# Reading a minibinder's interface, mutant by mutant

The starting design is a helical minibinder of 87 residues, and the model cannot place it on its target with any confidence. That target is a flavin reductase family protein from a Clostridiales bacterium. Every structure and binding outcome here is an in silico prediction, with nothing measured in the laboratory.

Target sequence: MDKLREIPLEQVSNIFGLIGHDWMLITAAKDGAVNTMTASWGCAGVLWNRPVAICFIRHSRYTFEFAEAADTMSLSFFGEEYRPALNLCGRVSGRDCNKFAEAKLTPVFYGDTPYVEEARMVLICRKLYADDIKEGNFIVPRLLANYPTRDFHRFYILEVKAALLRE

Starting design: SHEENQRKMEEMEEEMYELMQQIAELEKIREILMKMMRKAEGSGDKKLKKILKQMLDNVVSMIDYLRMQLNQAMAEYEEFQRKYGRR

Predicted starting complex, target first:
Amino acid sequence: MDKLREIPLEQVSNIFGLIGHDWMLITAAKDGAVNTMTASWGCAGVLWNRPVAICFIRHSRYTFEFAEAADTMSLSFFGEEYRPALNLCGRVSGRDCNKFAEAKLTPVFYGDTPYVEEARMVLICRKLYADDIKEGNFIVPRLLANYPTRDFHRFYILEVKAALLRE
Amino acid sequence: SHEENQRKMEEMEEEMYELMQQIAELEKIREILMKMMRKAEGSGDKKLKKILKQMLDNVVSMIDYLRMQLNQAMAEYEEFQRKYGRR
Repeated sequence: MDKLREIPLEQVSNIFGLIGHDWMLITAAKDGAVNTMTASWGCAGVLWNRPVAICFIRHSRYTFEFAEAADTMSLSFFGEEYRPALNLCGRVSGRDCNKFAEAKLTPVFYGDTPYVEEARMVLICRKLYADDIKEGNFIVPRLLANYPTRDFHRFYILEVKAALLRE
Repeated sequence: SHEENQRKMEEMEEEMYELMQQIAELEKIREILMKMMRKAEGSGDKKLKKILKQMLDNVVSMIDYLRMQLNQAMAEYEEFQRKYGRR
């Protein structure tokens, strides 16, 4: 059985396909509990001479509480067979159910960082910086249509500490 | 063919419209729940506040999910239009 193995970060490629098309699970822990959510927005690149990823979480999502509390978190990416699990984790709140049990996913740890064992690729991250998307900072005003109830995202700039890949 | 491509584009547009309508309805429900939550705060009804919080979390999650679906549909439509559609 294939296992997740650490790879050089330079082998992480096709970020537009990984995030925008395949989607990802954002996973974090708070007070001994682990929560996850599906996300289709994000970035990866280089900032402050470090490999970074950026994830976006609306203030109203249950996962916001976990991302605020955690020092570390993970971004997990999956093969197509897990699309039903990603749909479920995007559709329901972890406040109401154990998403891992319902989606048949297994939370595991890399050090203190929770991630999803069934992932094809995982980015193990630590938080470096966070700020809010602000209404007054939109240069292209029509993008505000993504926030009709003013539920803006907080973005987290995350240092990528390790990348794990399933062969 | 041009006719098949035009028909496909119209199907994609209808899908996007249906998603937009579903999102709009859920946002109305969210506003109602937020009003009810504010009333429950004023009355101090802890059981009602907990139920409303759970309902609100569910609605917010569904809105986010539908927006991800709409974003995917919009991206697919723009790609199809660029390759096969009218200018």

Each mutant is built on the current lead, the best design so far, and compared with it. Mutations always refer to the binder.

## E27→S and V60→Y

Problem: What follows from swapping an acid for a small serine in helix 1 and putting a bulky ring in helix 2?

Solution: Predicted binding is reduced. Neither design has a reliable pose, so contacts cannot explain the drop or assign it to either mutation. The starting design remains the current lead.

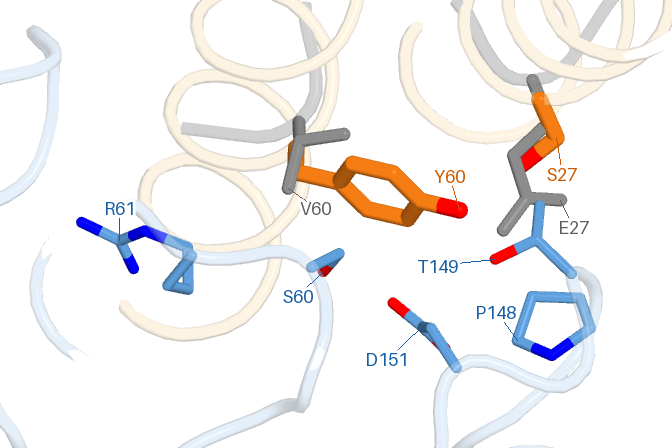
V60→Y and E27→S near target S60, R61, P148, T149 and D151, with old side chains gray, new ones orange and target residues blue, as in every close-up. Dashes in these pictures mark polar contacts in a single prediction; the text counts only contacts that most of the models share.

## R67→Q

Problem: Does replacing a positive charge in helix 2 with a neutral amide matter?

Solution: Predicted binding is essentially unchanged. The placement stays uncertain, and the mutation is not kept.

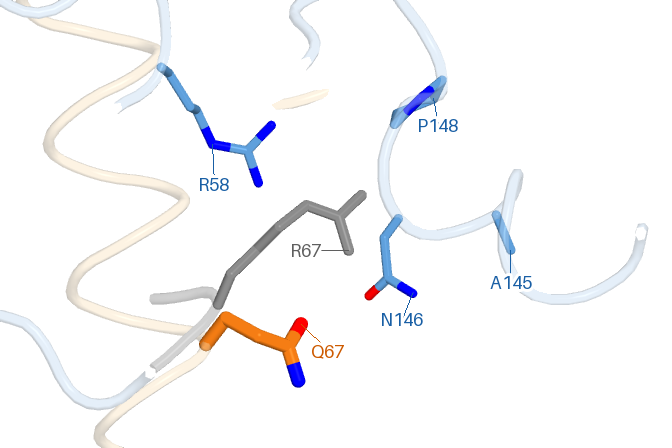
R67→Q with target R58, A145, N146 and P148.

## R67→Q and Q72→N

Problem: What if the same mutation comes with a shorter amide farther along helix 2?

Solution: Predicted binding is improved, and this mutant becomes the current lead. A confident pose appears, in which binder N72 hydrogen-bonds to the backbone of target H21 and rests against H21 and W23. Binder Q67 has no consistent partner. Since R67→Q alone made little difference, Q72→N probably drives the gain, though it may need its companion.

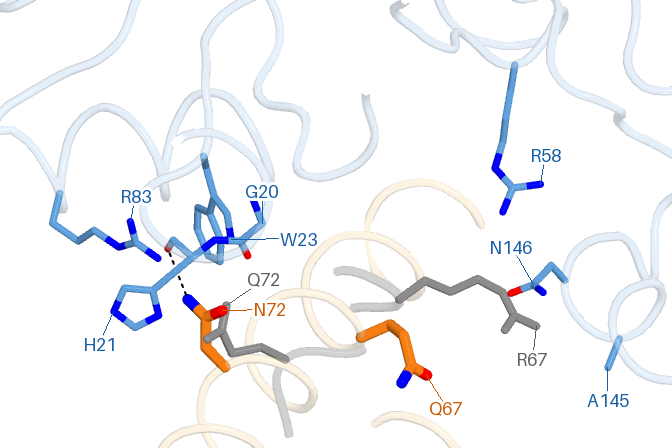
Q72→N and R67→Q with target G20, H21, W23, R58 and N146.

## L56→R

Problem: How does a long, charged arginine compare with leucine in helix 2?

Solution: Predicted affinity is lower, so L56 stays. The leucine grazes target T149, whereas the arginine grazes target S60. Binder R30 leaves target P148 and gains a hydrogen bond to T149 and a salt bridge to D151, while binder M34 and D57 lose their packing on target T149 and S60, respectively. This mixed exchange does not clearly explain the decline.

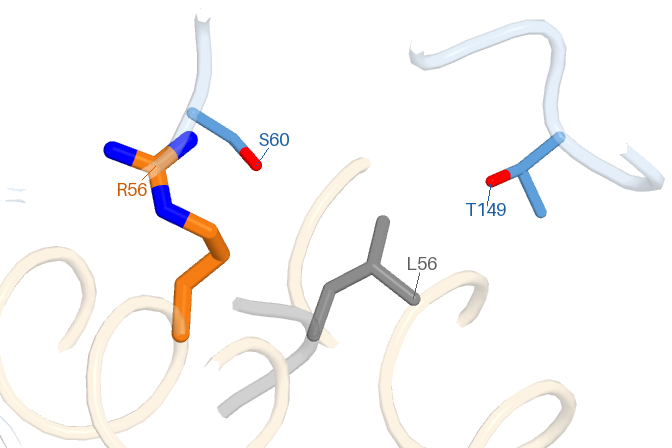
L56→R with target S60 and T149.

## E31→S and D57→N

Problem: What is the effect of neutralizing one acid in each helix?

Solution: Predicted binding is sharply reduced, and both mutations are dropped. In the current lead, binder E31 has no steady contact and D57 lies against target S60. The mutant no longer settles into a dependable pose. D57 is the likelier cause because it touches the target, but the pair cannot prove that.

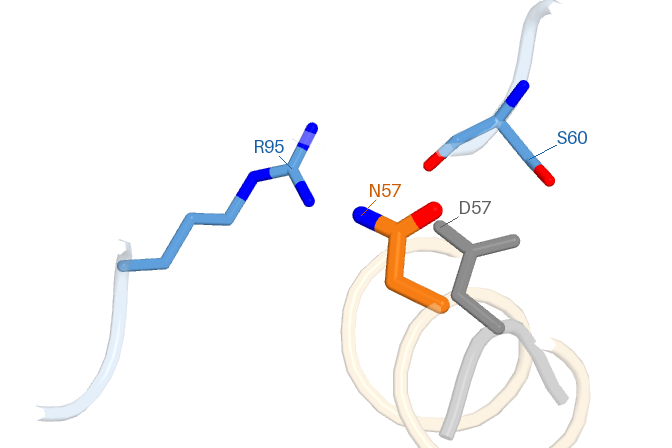
D57→N with target S60 and R95.

## D57→L

Problem: What happens when position 57 alone changes, to a hydrophobic residue?

Solution: Predicted affinity is far lower, and D57 is retained. The pose again becomes uncertain, so this position matters by itself. Light packing on target S60 hardly accounts for such a loss. One inference, consistent with the asparagine mutant, is that the negative charge suits the nearby target arginines R61 and R95.

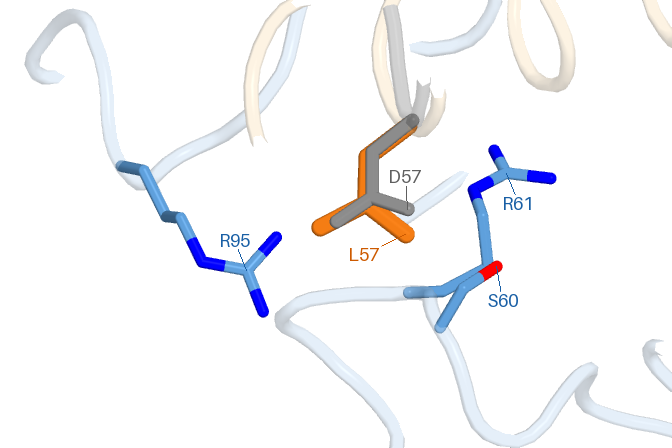
D57→L laid onto the earlier design's pose, with target S60, R61 and R95.

## L56→F and Y65→F

Problem: How do two phenylalanines fare in helix 2, one adding bulk and the other removing a hydroxyl?

Solution: Predicted binding is reduced, and neither is adopted. Before the change, binder L56 brushes target T149 and binder Y65 lies along target N87, G90 and R91. Afterward there is no trustworthy pose. Position 56 may dislike larger residues, which would fit the arginine result, or the lost hydroxyl may be responsible.

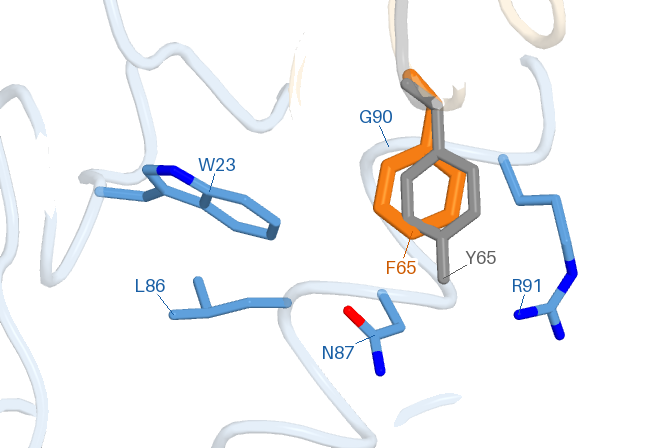
Y65→F with target W23, L86, N87, G90 and R91.

## M34→Q

Problem: What does a polar side chain of similar length do in place of this helix 1 methionine?

Solution: The mutant has lower predicted affinity, so M34 stays. Both residues press against target T149, and glutamine adds a hydrogen bond to it. The contacts therefore leave the loss unexplained, although an amide may give up more in leaving water than it recovers here.

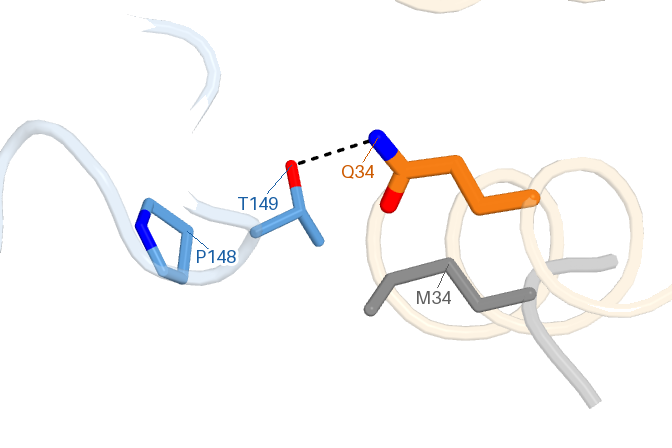
M34→Q with target P148 and T149.

## R30→K and A75→W

Problem: What comes of exchanging one basic residue for another in helix 1 and adding a large ring late in helix 2?

Solution: Predicted affinity is higher, and both mutations enter the current lead. Binder R30 lay against target P148 and T149. K30 hydrogen-bonds to T149 and forms a salt bridge with D151, despite approaching the like charge of target R58. Binder W75 reaches target F16 and H21, where alanine made no lasting contact, plausibly offering their rings a broad surface.

Elsewhere, binder E27 meets target P148, binder K53 pairs with target E65, and binder Q54 meets target R95, while D57 leaves target S60. Neither mutation can be credited separately.

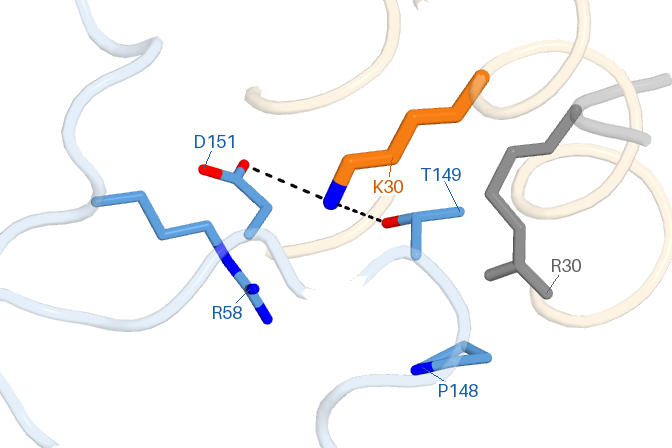
R30→K with target R58, P148, T149 and D151.

## E31→A

Problem: What does trimming this helix 1 glutamate to alanine do?

Solution: Predicted binding is about unchanged, and the current lead keeps E31. Either residue only skims target T149. This tolerance supports the suspicion that D57→N caused the earlier loss alongside E31→S.

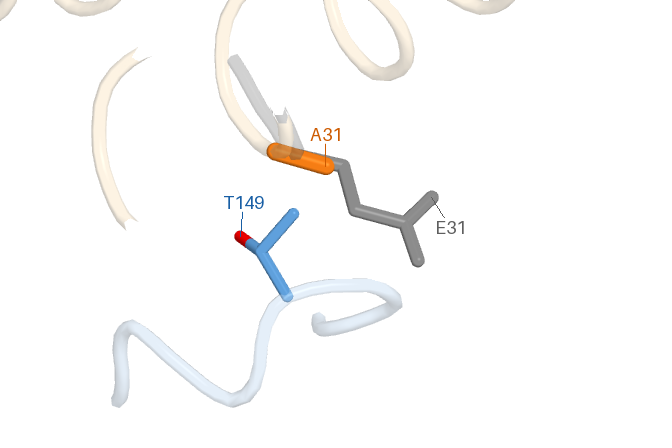
E31→A with target T149.

## V60→T

Problem: Does it matter if one methyl of this helix 2 valine becomes a hydroxyl?

Solution: Predicted binding is improved, and T60 is carried forward. Threonine preserves valine's packing against target R58 and R61 and adds a hydrogen bond to target S60. Binder K30 loses its hydrogen bond to target T149, and binder L56 its contact with target S60. A compact polar group seems to suit this loop, where the earlier tyrosine may have been too large.

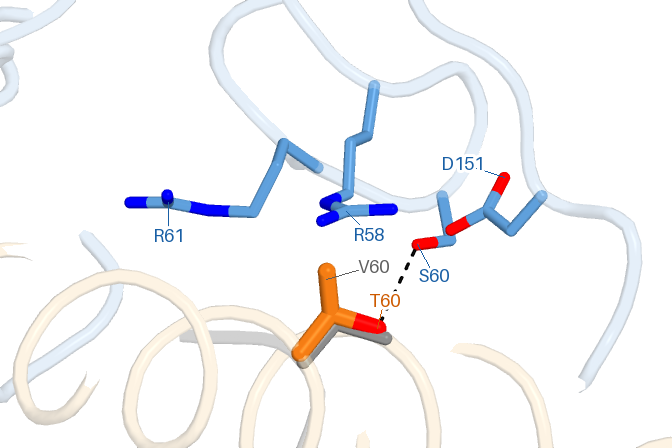
V60→T with target R58, S60, R61 and D151.

## D57→L in the current lead

Problem: How does leucine at position 57 behave now that other residues have changed?

Solution: Predicted affinity is lower, and D57 stays. Here the aspartate forms salt bridges with target R61 and R95 and hydrogen-bonds to S93 and the backbone of Y62. Leucine still lies against R61, Y62 and R95 but makes none of those bonds. Binder Q67 also loses a hydrogen bond to target R58. New packing by binder T60 on target S60, and by binder S61 on target V92, apparently cannot replace this polar network.

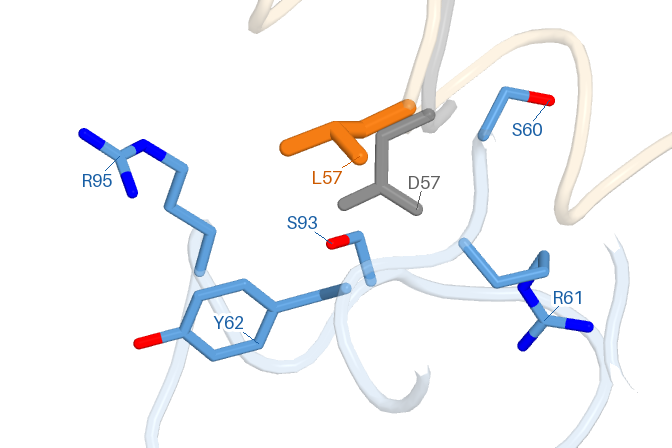
D57→L with target S60, R61, Y62, S93 and R95.

## S61→T and N71→Q

Problem: What results when two polar residues in helix 2 each gain a carbon?

Solution: Higher predicted affinity makes this mutant the current lead. Binder T61 keeps serine's hydrogen bond to target R61 and adds packing against R61, R91 and V92. Binder N71 scarcely reached target G20, but the longer Q71 hydrogen-bonds to the backbone of G20 and S40, and also to W41.

Binder K53 moves away from the like charge of target R95, while binder M62 leaves target R91 and binder N72 loses its hydrogen bond to target H21. Either mutation, or both, could supply the gain.

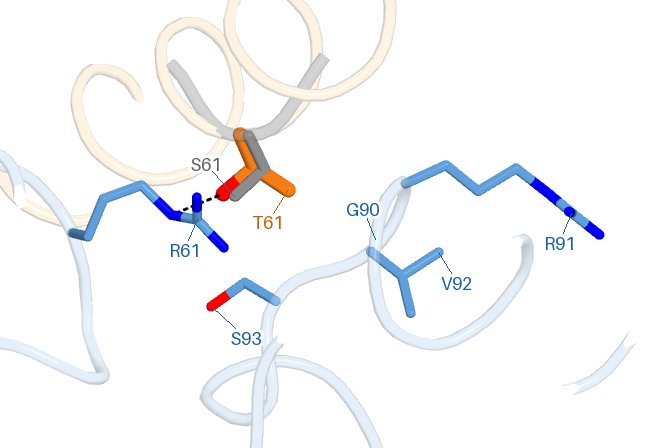
S61→T with target R61, G90, R91, V92 and S93.

## N58→K and Y65→Q

Problem: What happens when helix 2 gains a positive charge and trades a ring for an amide?

Solution: Predicted binding is effectively unchanged, so neither is kept. Binder N58 hydrogen-bonds to target D96, whereas K58 only rests against it. Binder Q65 preserves tyrosine's hydrogen bond to target N87 and its packing on G90 and R91, though not on N87. The ring appears dispensable, unless the two mutations offset each other.

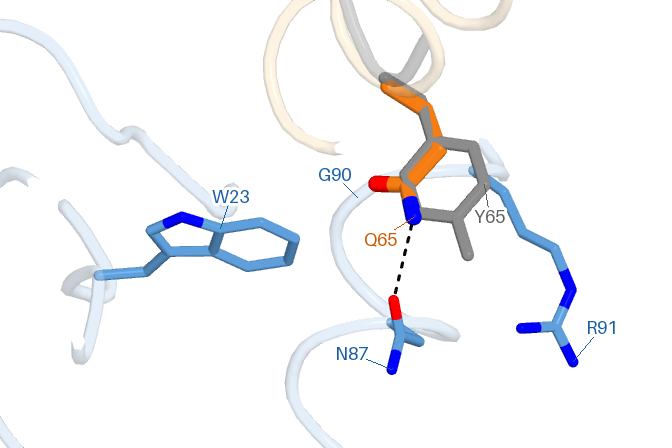
Y65→Q with target W23, N87, G90 and R91.

## E27→D and Q71→D

Problem: How does the design respond to a short aspartate in each helix?

Solution: Predicted affinity is much the same, and the current lead stands. Binder D27 contacts target P148 just as E27 does. Binder D71 keeps the hydrogen bond to target W41 but loses those to G20 and S40. Binder Q67 now touches W41, and binder Q69 hydrogen-bonds to target N87, which may compensate.

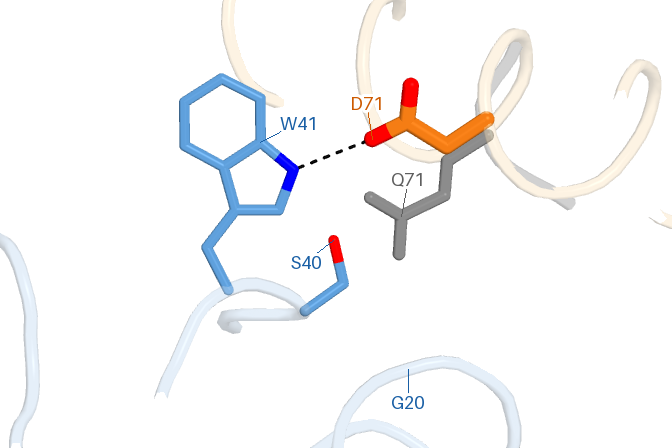
Q71→D with target G20, S40 and W41.

## What this target wants from a binder

The best design carries R30→K, V60→T, S61→T, R67→Q, N71→Q, Q72→N and A75→W. It has a confident modelled interface, and its predicted affinity is far higher than that of the starting design.

Final design: SHEENQRKMEEMEEEMYELMQQIAELEKIKEILMKMMRKAEGSGDKKLKKILKQMLDNVTTMIDYLQMQLQNAMWEYEEFQRKYGRR

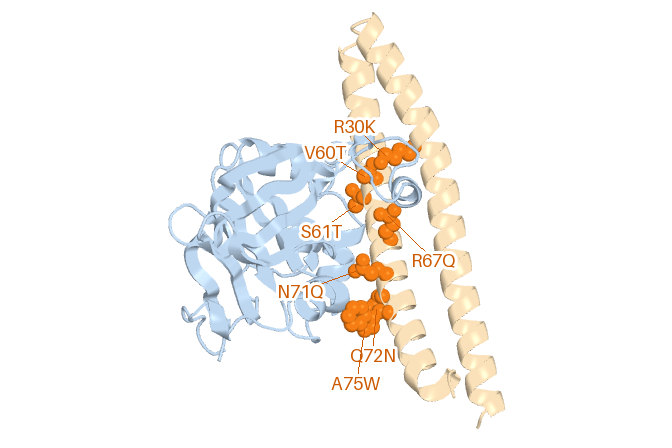
The whole final complex, with the target pale blue, the binder pale orange and side chains that differ from the start as orange spheres.

The predictions favor a largely polar face on helix 2, with acids directed at the target's arginines. Binder D57, between target R61 and R95, has the strongest support. Binder D64 pairs with target R58 and R61, though it was never varied. Small hydroxyl-bearing threonines at binder positions 60 and 61 suit target S60 and R61, and a hydrogen-bonding residue at 65 meets target N87.

Farther along, binder Q67 bonds to target R58, the untested M68 lies over target W23 and T38 to S40, a polar residue at 71 reaches target W41, and W75 covers target H21. At the edges, binder K30 and K53 pair with target D151 and E65, while binder Q54 and N58 bond to target D96.

The predictions argue against removing the charge at binder position 57, enlarging L56 or replacing M34 with glutamine, and more tentatively against a bulky ring at 60. An added hydrogen bond or salt bridge does not by itself guarantee higher predicted affinity.